# Tuning a minibinder against a Streptomyces anti-sigma factor antagonist

The surface in question belongs to an anti-sigma factor antagonist from Streptomyces. It is built from short stretches of helix and their neighbouring loops, with hydrophobic side chains lying among acidic and basic ones.

Target sequence: MPFPLPAARCIASVHTHGTGVLVRLCGEIDLATAPDVTAYLDTLSHAGSGELLIDLRQVEFMDGSGVRLLNRARARARGDGRLRLICTDPVTLRLLRHPSLHLWFEILDHLPPPTVPPRTAA

Starting minibinder, 69 residues: SDEEILKELKEILKELKEVDENDIDRFIEKEVKFIGNEVDIDNPEIMKLYEEIHKLIRELYIRFFIENQ

Folding the sequences together gives this model.
Amino acid sequence: MPFPLPAARCIASVHTHGTGVLVRLCGEIDLATAPDVTAYLDTLSHAGSGELLIDLRQVEFMDGSGVRLLNRARARARGDGRLRLICTDPVTLRLLRHPSLHLWFEILDHLPPPTVPPRTAA
Amino acid sequence: SDEEILKELKEILKELKEVDENDIDRFIEKEVKFIGNEVDIDNPEIMKLYEEIHKLIRELYIRFFIENQ
Repeated sequence: MPFPLPAARCIASVHTHGTGVLVRLCGEIDLATAPDVTAYLDTLSHAGSGELLIDLRQVEFMDGSGVRLLNRARARARGDGRLRLICTDPVTLRLLRHPSLHLWFEILDHLPPPTVPPRTAA
Repeated sequence: SDEEILKELKEILKELKEVDENDIDRFIEKEVKFIGNEVDIDNPEIMKLYEEIHKLIRELYIRFFIENQ
């Protein structure tokens, strides 16, 4: 499934990851860049399989626009899909976990293995 | 309206210059709720104020959160 080249410089890569999709974000996510990222993530929800992993470790800065686009992506993870984030930056974590936002993202501190082994390790 | 958005952005900018560590989480909530679908990114005055607010939020995060890395 070819993805369009990121019009927003905030998308560093998109590729399959086990049974799901990994989107690696970078740069600054703000009002000017968020719409293209949102549209991109929306297309992944329509592609419709499995888990969406969003890796935030290369994001230099994210404001409320970033929170909203991530929450939208989570809300669009319907059926068997789900959203997990990869984030280690304390500043971004405090934003994502802000208690008044009630967002409750599933956040990992590392990229999980890309494999869902069929029966044996390769 | 654009004029109400500009006024609100100017007040947010003033608050950012005075925010301390105890208030930053409340400010983040306000920013997240304010910047919904109502901001017109084609309005250059609005985008200019938003860019100033963005710079100050970035500086605030660097000062209060990243210094501990």

None of these binders was made or tested, so every structure and binding outcome here is a prediction. Each step mutated the best design so far, which I call the reference. The first reference was the starting binder, which could not be placed on the target with confidence.

## 1. I35Y and I57S

I35Y in helix 2 and I57S in helix 3 left a weaker predicted binder. One branched hydrophobic side chain became a bulky aromatic, and the other became small and polar. Neither design had a reliable pose, so contacts could not explain the drop.

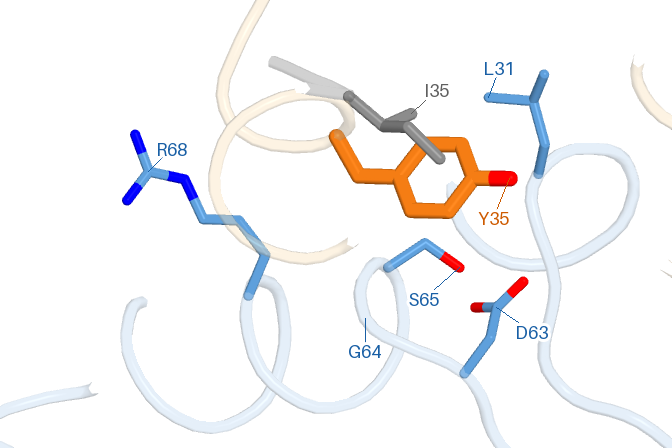
I35Y, with the old side chain in gray, the new one in orange, and target L31, D63, G64, S65 and R68 in blue. The close-ups each come from a single predicted structure, whose polar contacts are dashed; some don't hold up in repeat predictions, and the text doesn't count them.

## 2. E31R and Y61H

The next variant paired E31R in helix 2 with Y61H in helix 3, and its computed binding was stronger than the reference's. A credible pose emerged: R31 lay against target F61 and L95 and hydrogen-bonded to the backbone of target M62, while binder H61 touched target F61 and V91.

Arginine can lay its long stem across hydrophobic residues and still donate a hydrogen bond at its tip, which glutamate cannot do. This step alone could not divide the credit, and both mutations were carried forward.

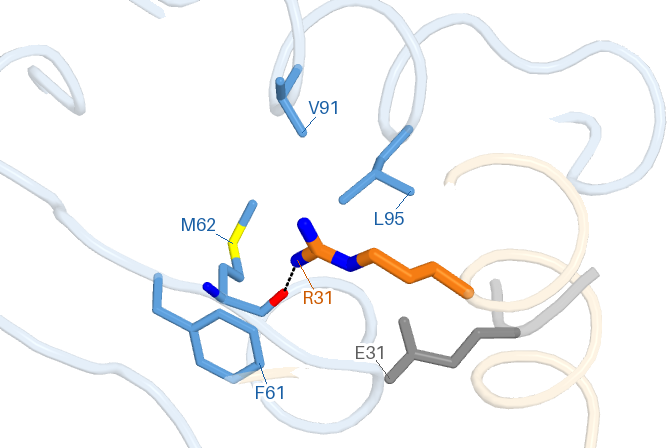
E31R beside target F61, M62, V91 and L95.

## 3. I35T

After I35T, the predicted affinity was much lower. I35 had rested on target G64, V67 and L101, whereas the variant had no dependable pose. Threonine keeps the branching but is smaller and carries a hydroxyl, probably a poor trade on this nonpolar patch.

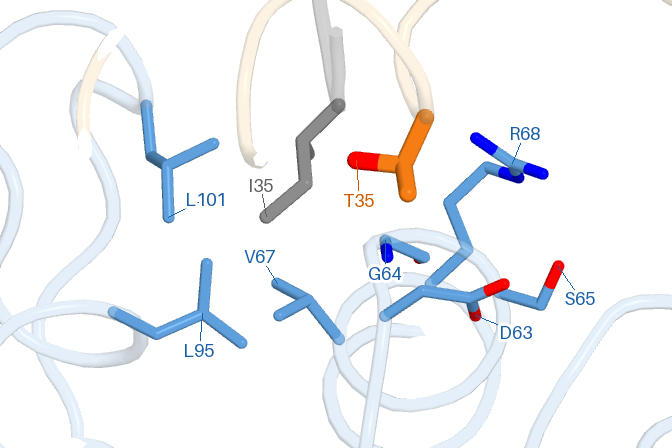
I35T among target residues including G64, V67, L95 and L101.

## 4. R31M

R31M made the design a far weaker binder in the prediction, with no clear placement. Methionine could in principle cover target F61 and L95, but it cannot donate arginine's hydrogen bond to the target M62 backbone. A long hydrophobic side chain was apparently not enough.

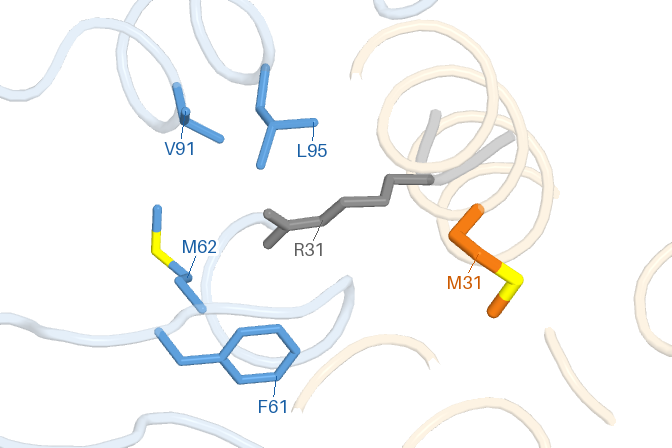
R31M with target F61, M62, V91 and L95.

## 5. V32I

For the helix 2 variant V32I, modelled binding was far weaker than the reference's. V32 had nestled against target H98 and L101, and with just one added carbon the pose became uncertain. That suggested little room to spare.

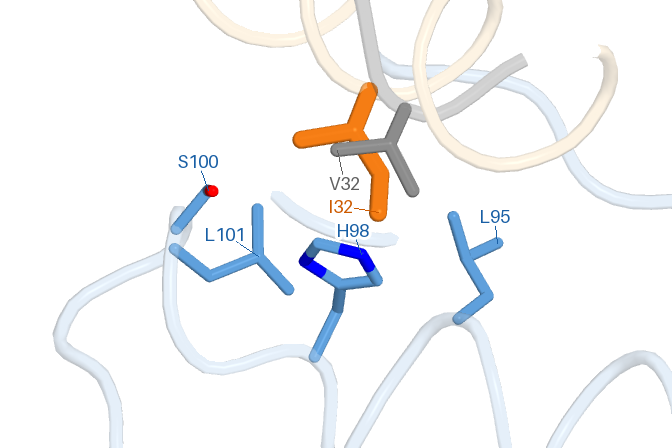
V32I near target L95, H98, S100 and L101.

## 6. R31K and I35W

After R31K and I35W, the expected affinity fell sharply, and the binder no longer docked convincingly. Lysine may have missed arginine's bond to target M62, or tryptophan may have crowded the patch around target G64. The two effects could not be separated.

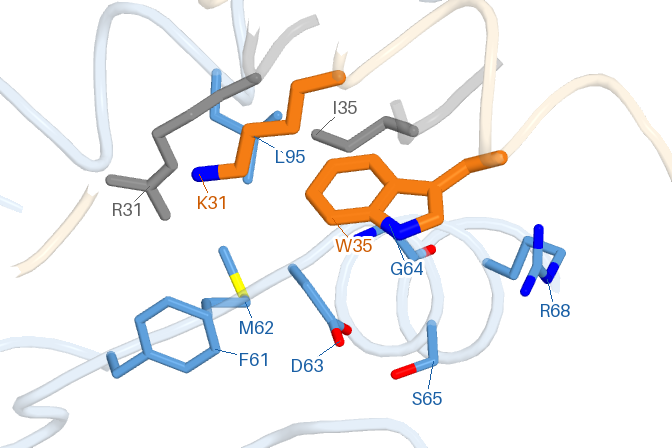
I35W and R31K with target residues including F61, M62, G64 and L95.

## 7. V32S

V32S left a much weaker predicted binder, without a trustworthy pose. Serine offers little nonpolar surface to replace valine's contact with target H98 and L101. Taken with V32I, this pointed to a site sensitive to size and probably to polarity.

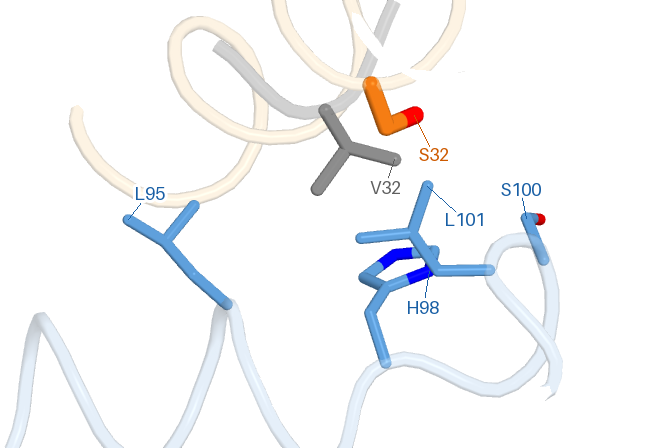
V32S near target L95, H98, S100 and L101.

## 8. D25E and R31K

This variant carried D25E and R31K, both in helix 2, and its computed binding was far below the reference's. D25 had formed a salt bridge with target R94, and R31 had bonded to target M62, but the variant could not be placed reliably. Both mutations preserved charge, so reach or shape likely mattered at one or both positions.

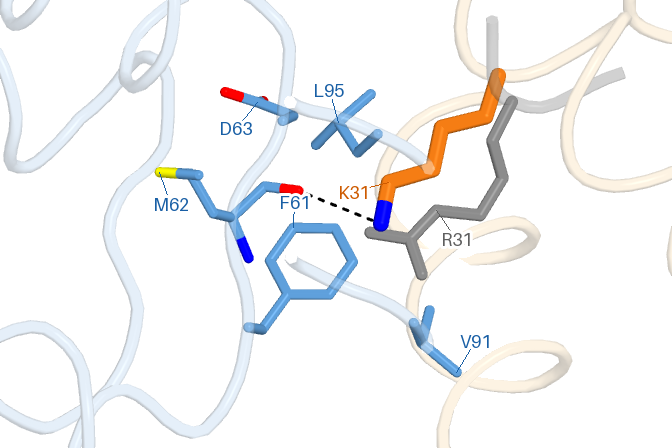
R31K with target F61, M62, D63, V91 and L95.

## 9. H61Y

After the reversion H61Y, the predicted affinity was lower. Histidine had sat against target F61 and V91, where the larger tyrosine perhaps fitted less well, and the pose became doubtful again. Since R31 was still present, this showed that Y61H had contributed in step 2.

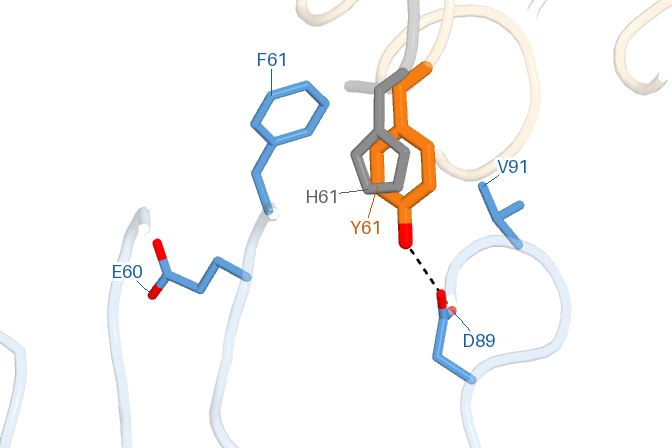
Binder H61Y beside target E60, F61, D89 and V91.

## 10. R31M and H54N

R31M with H54N in helix 3 gave a weaker modelled binder, though one that kept a pose. M31 made no consistent contact. H54 had touched target D30, F61 and D63 and hydrogen-bonded to D30; N54 stayed against F61 and bonded to D63 instead.

Elsewhere, the backbone of binder I35 gained a hydrogen bond to target R68, and binder F65 reached target P90. Binder E29 lost its hydrogen bond to target H98, and I35 left target L101. The drop was smaller than with R31M alone, so N54 may have compensated in part.

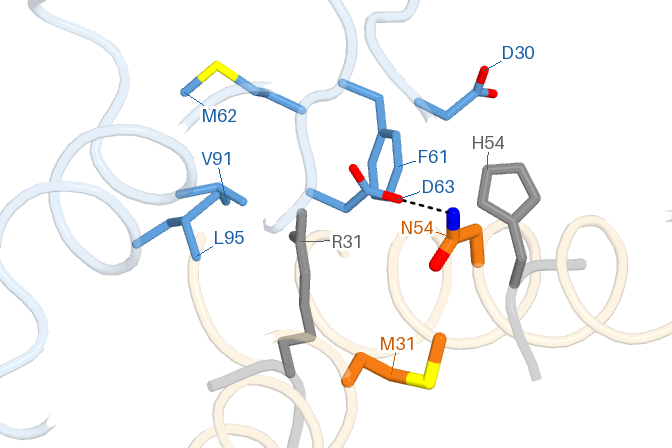
H54N and R31M with target D30, F61, M62, D63, V91 and L95.

## 11. F65K

With F65K, near the end of helix 3, predicted binding was far stronger than the reference's. Phenylalanine had leaned on target V91, while lysine lay along target D89 and formed a salt bridge with it. Pairing with that acidic loop residue was plausibly worth more than the aromatic contact.

Helix 2 contacts shifted too. Binder I24, F27 and I28 picked up target R94, V91 and H98 respectively, while E29 lost touch with target H98, and I35 with target V67 and L101. Some of the gain may have come from this reseating. The variant became the reference.

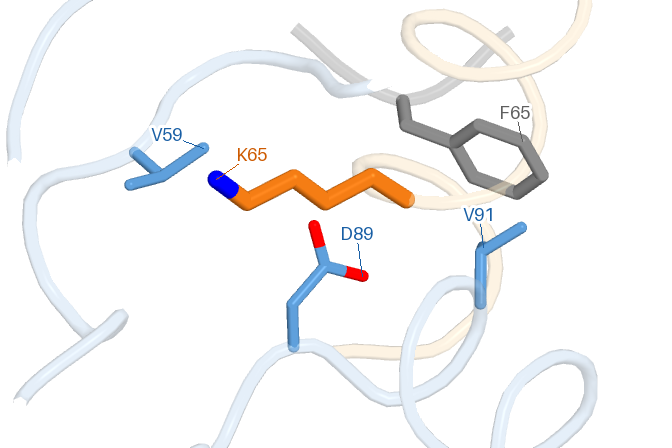
F65K with target V59, D89 and V91.

## 12. H54D

After H54D, the computed affinity was about the same. In this reference, H54 touched target F61 and hydrogen-bonded to target D63. Aspartate gave up both interactions and put a negative charge against D63, but binder R58 gained a salt bridge with target D30, which may have offset the cost. The reference kept H54.

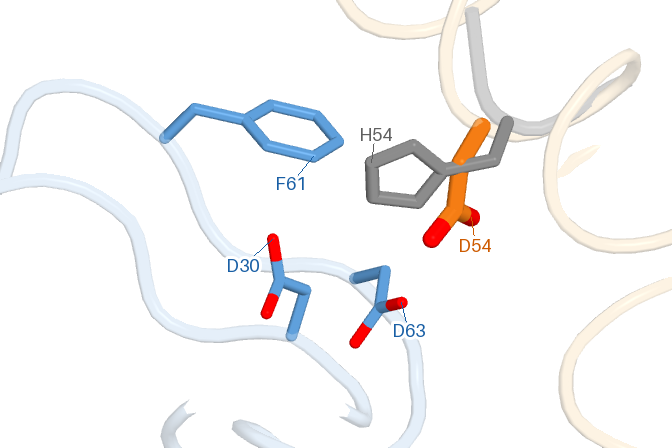
H54D beside target D30, F61 and D63.

## 13. F34E and G36A

F34E and G36A, both in helix 2, left a far weaker predicted binder with no settled pose. Neither original residue had a persistent contact with the target, so the interface offered no direct explanation.

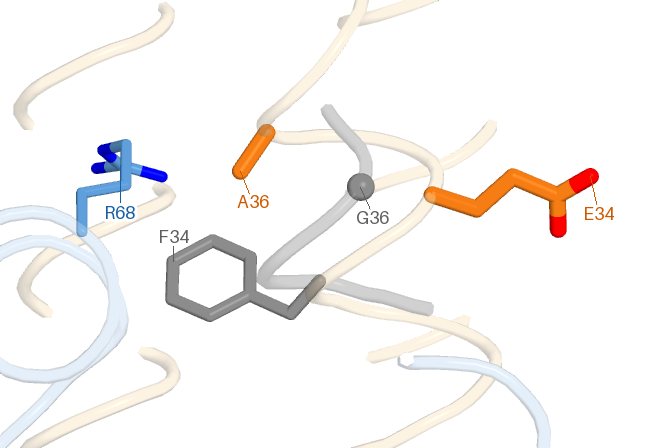
G36A and F34E with target R68.

## 14. I35T and H54D

The variant combining I35T and H54D was predicted to bind far more weakly than the reference, and its placement was unreliable. I35 had been touching target G64 and L95, and H54 target F61 and D63. H54D alone had been neutral and I35T had been costly in step 3, so threonine was the likelier cause.

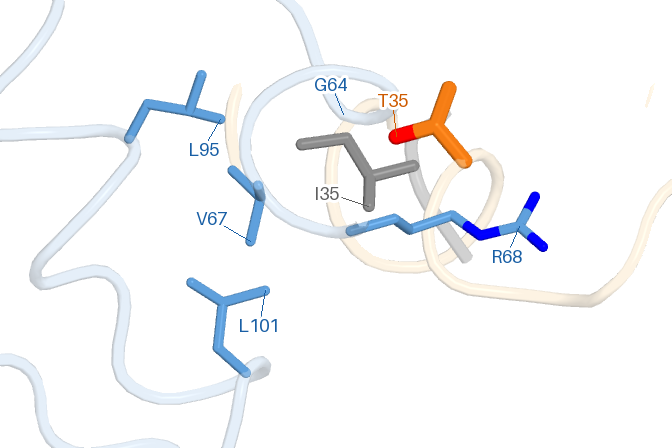
I35T with target G64, V67, R68, L95 and L101.

## 15. F34E and H54D

After F34E and H54D, the modelled affinity was much lower, and no convincing pose remained. Losing the hydrogen bond from H54 to target D63 had been tolerated before, so suspicion fell on F34E, even though F34 made no lasting target contact.

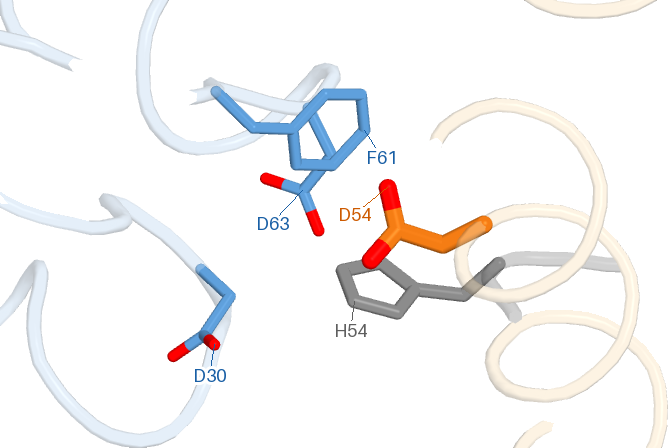
H54D with target D30, F61 and D63.

## 16. F34E

F34E alone left a far weaker computed binder, again without a reliable pose. This one mutation was thus enough to produce the kind of loss seen in steps 13 and 15. Target contacts did not explain it. My guess is that F34 supported the binder's own helix packing, which a charged glutamate would disturb.

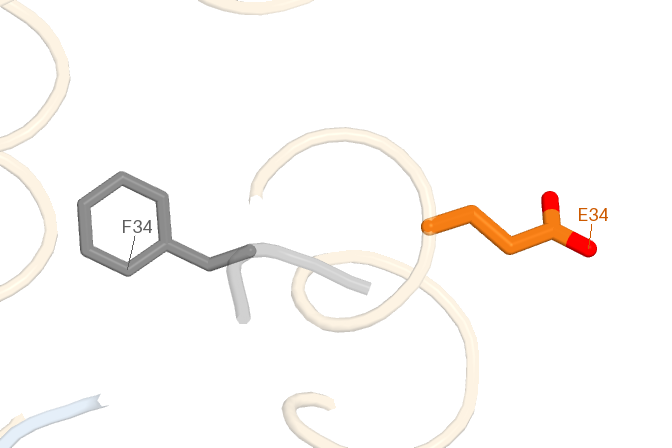
F34E on the binder, with no target residue close enough to draw.

## 17. N37I

For N37I, in the loop after helix 2, predicted binding was on par with the reference's. Asparagine had no regular contact and isoleucine only grazed target R68, probably burying too little surface to matter. The mutation was not kept.

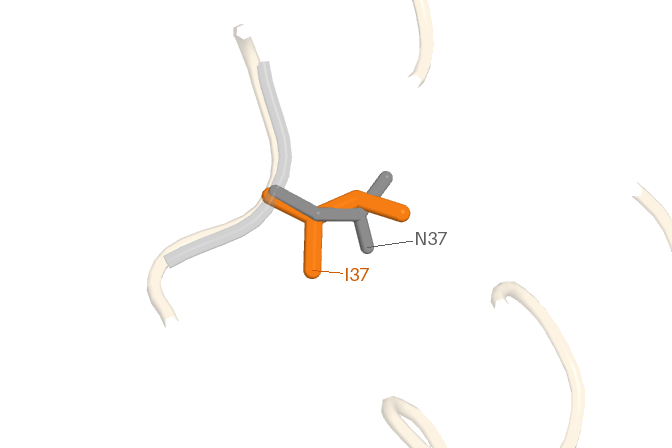
N37I on the binder, with no target residue close enough to draw.

## The resulting design and what the target favored

The best design was the one from step 11, carrying E31R, Y61H and F65K. It was predicted to bind far better than the start, with a confidently modelled interface.

Final sequence: SDEEILKELKEILKELKEVDENDIDRFIEKRVKFIGNEVDIDNPEIMKLYEEIHKLIRELHIRFKIENQ

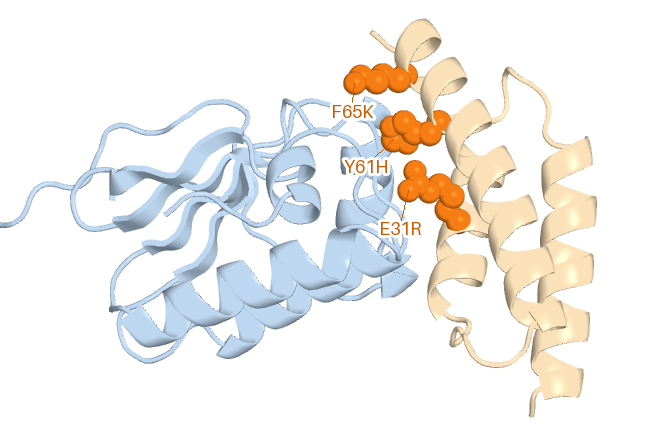
The whole final complex, with the target in pale blue, the binder in pale orange, and side chains that differ from the start as orange spheres.

On binder helix 2, the predictions favored arginine at 31, reaching the target M62 backbone, and closely fitted aliphatic side chains: valine at 32 against target H98 and L101, and isoleucine at 35 against target G64 and L95. Binder I24, F27 and I28 extended the packing, and D25 paired with target R94, though none of these was mutated alone.

On helix 3, they favored histidine at 61 and lysine at 65, which engaged target D89 through a hydrogen bond and a salt bridge respectively. Binder H54, I57, R58 and H61 gathered around target F61, while Y50 and H54 hydrogen-bonded to target D63 and R58 paired with target E28.

Binder position 54 tolerated aspartate and 37 tolerated isoleucine, without gain. The predictions disfavored methionine at 31, isoleucine or serine at 32, threonine at 35, tyrosine at 61 and glutamate in place of F34. Lysine at 31 and aromatics at 35 appeared only in losing pairs, so the case against them was less direct. Overall, the models preferred snug hydrophobic side chains on the target's helices, with hydrogen-bond donors and positive charges facing its acidic loops.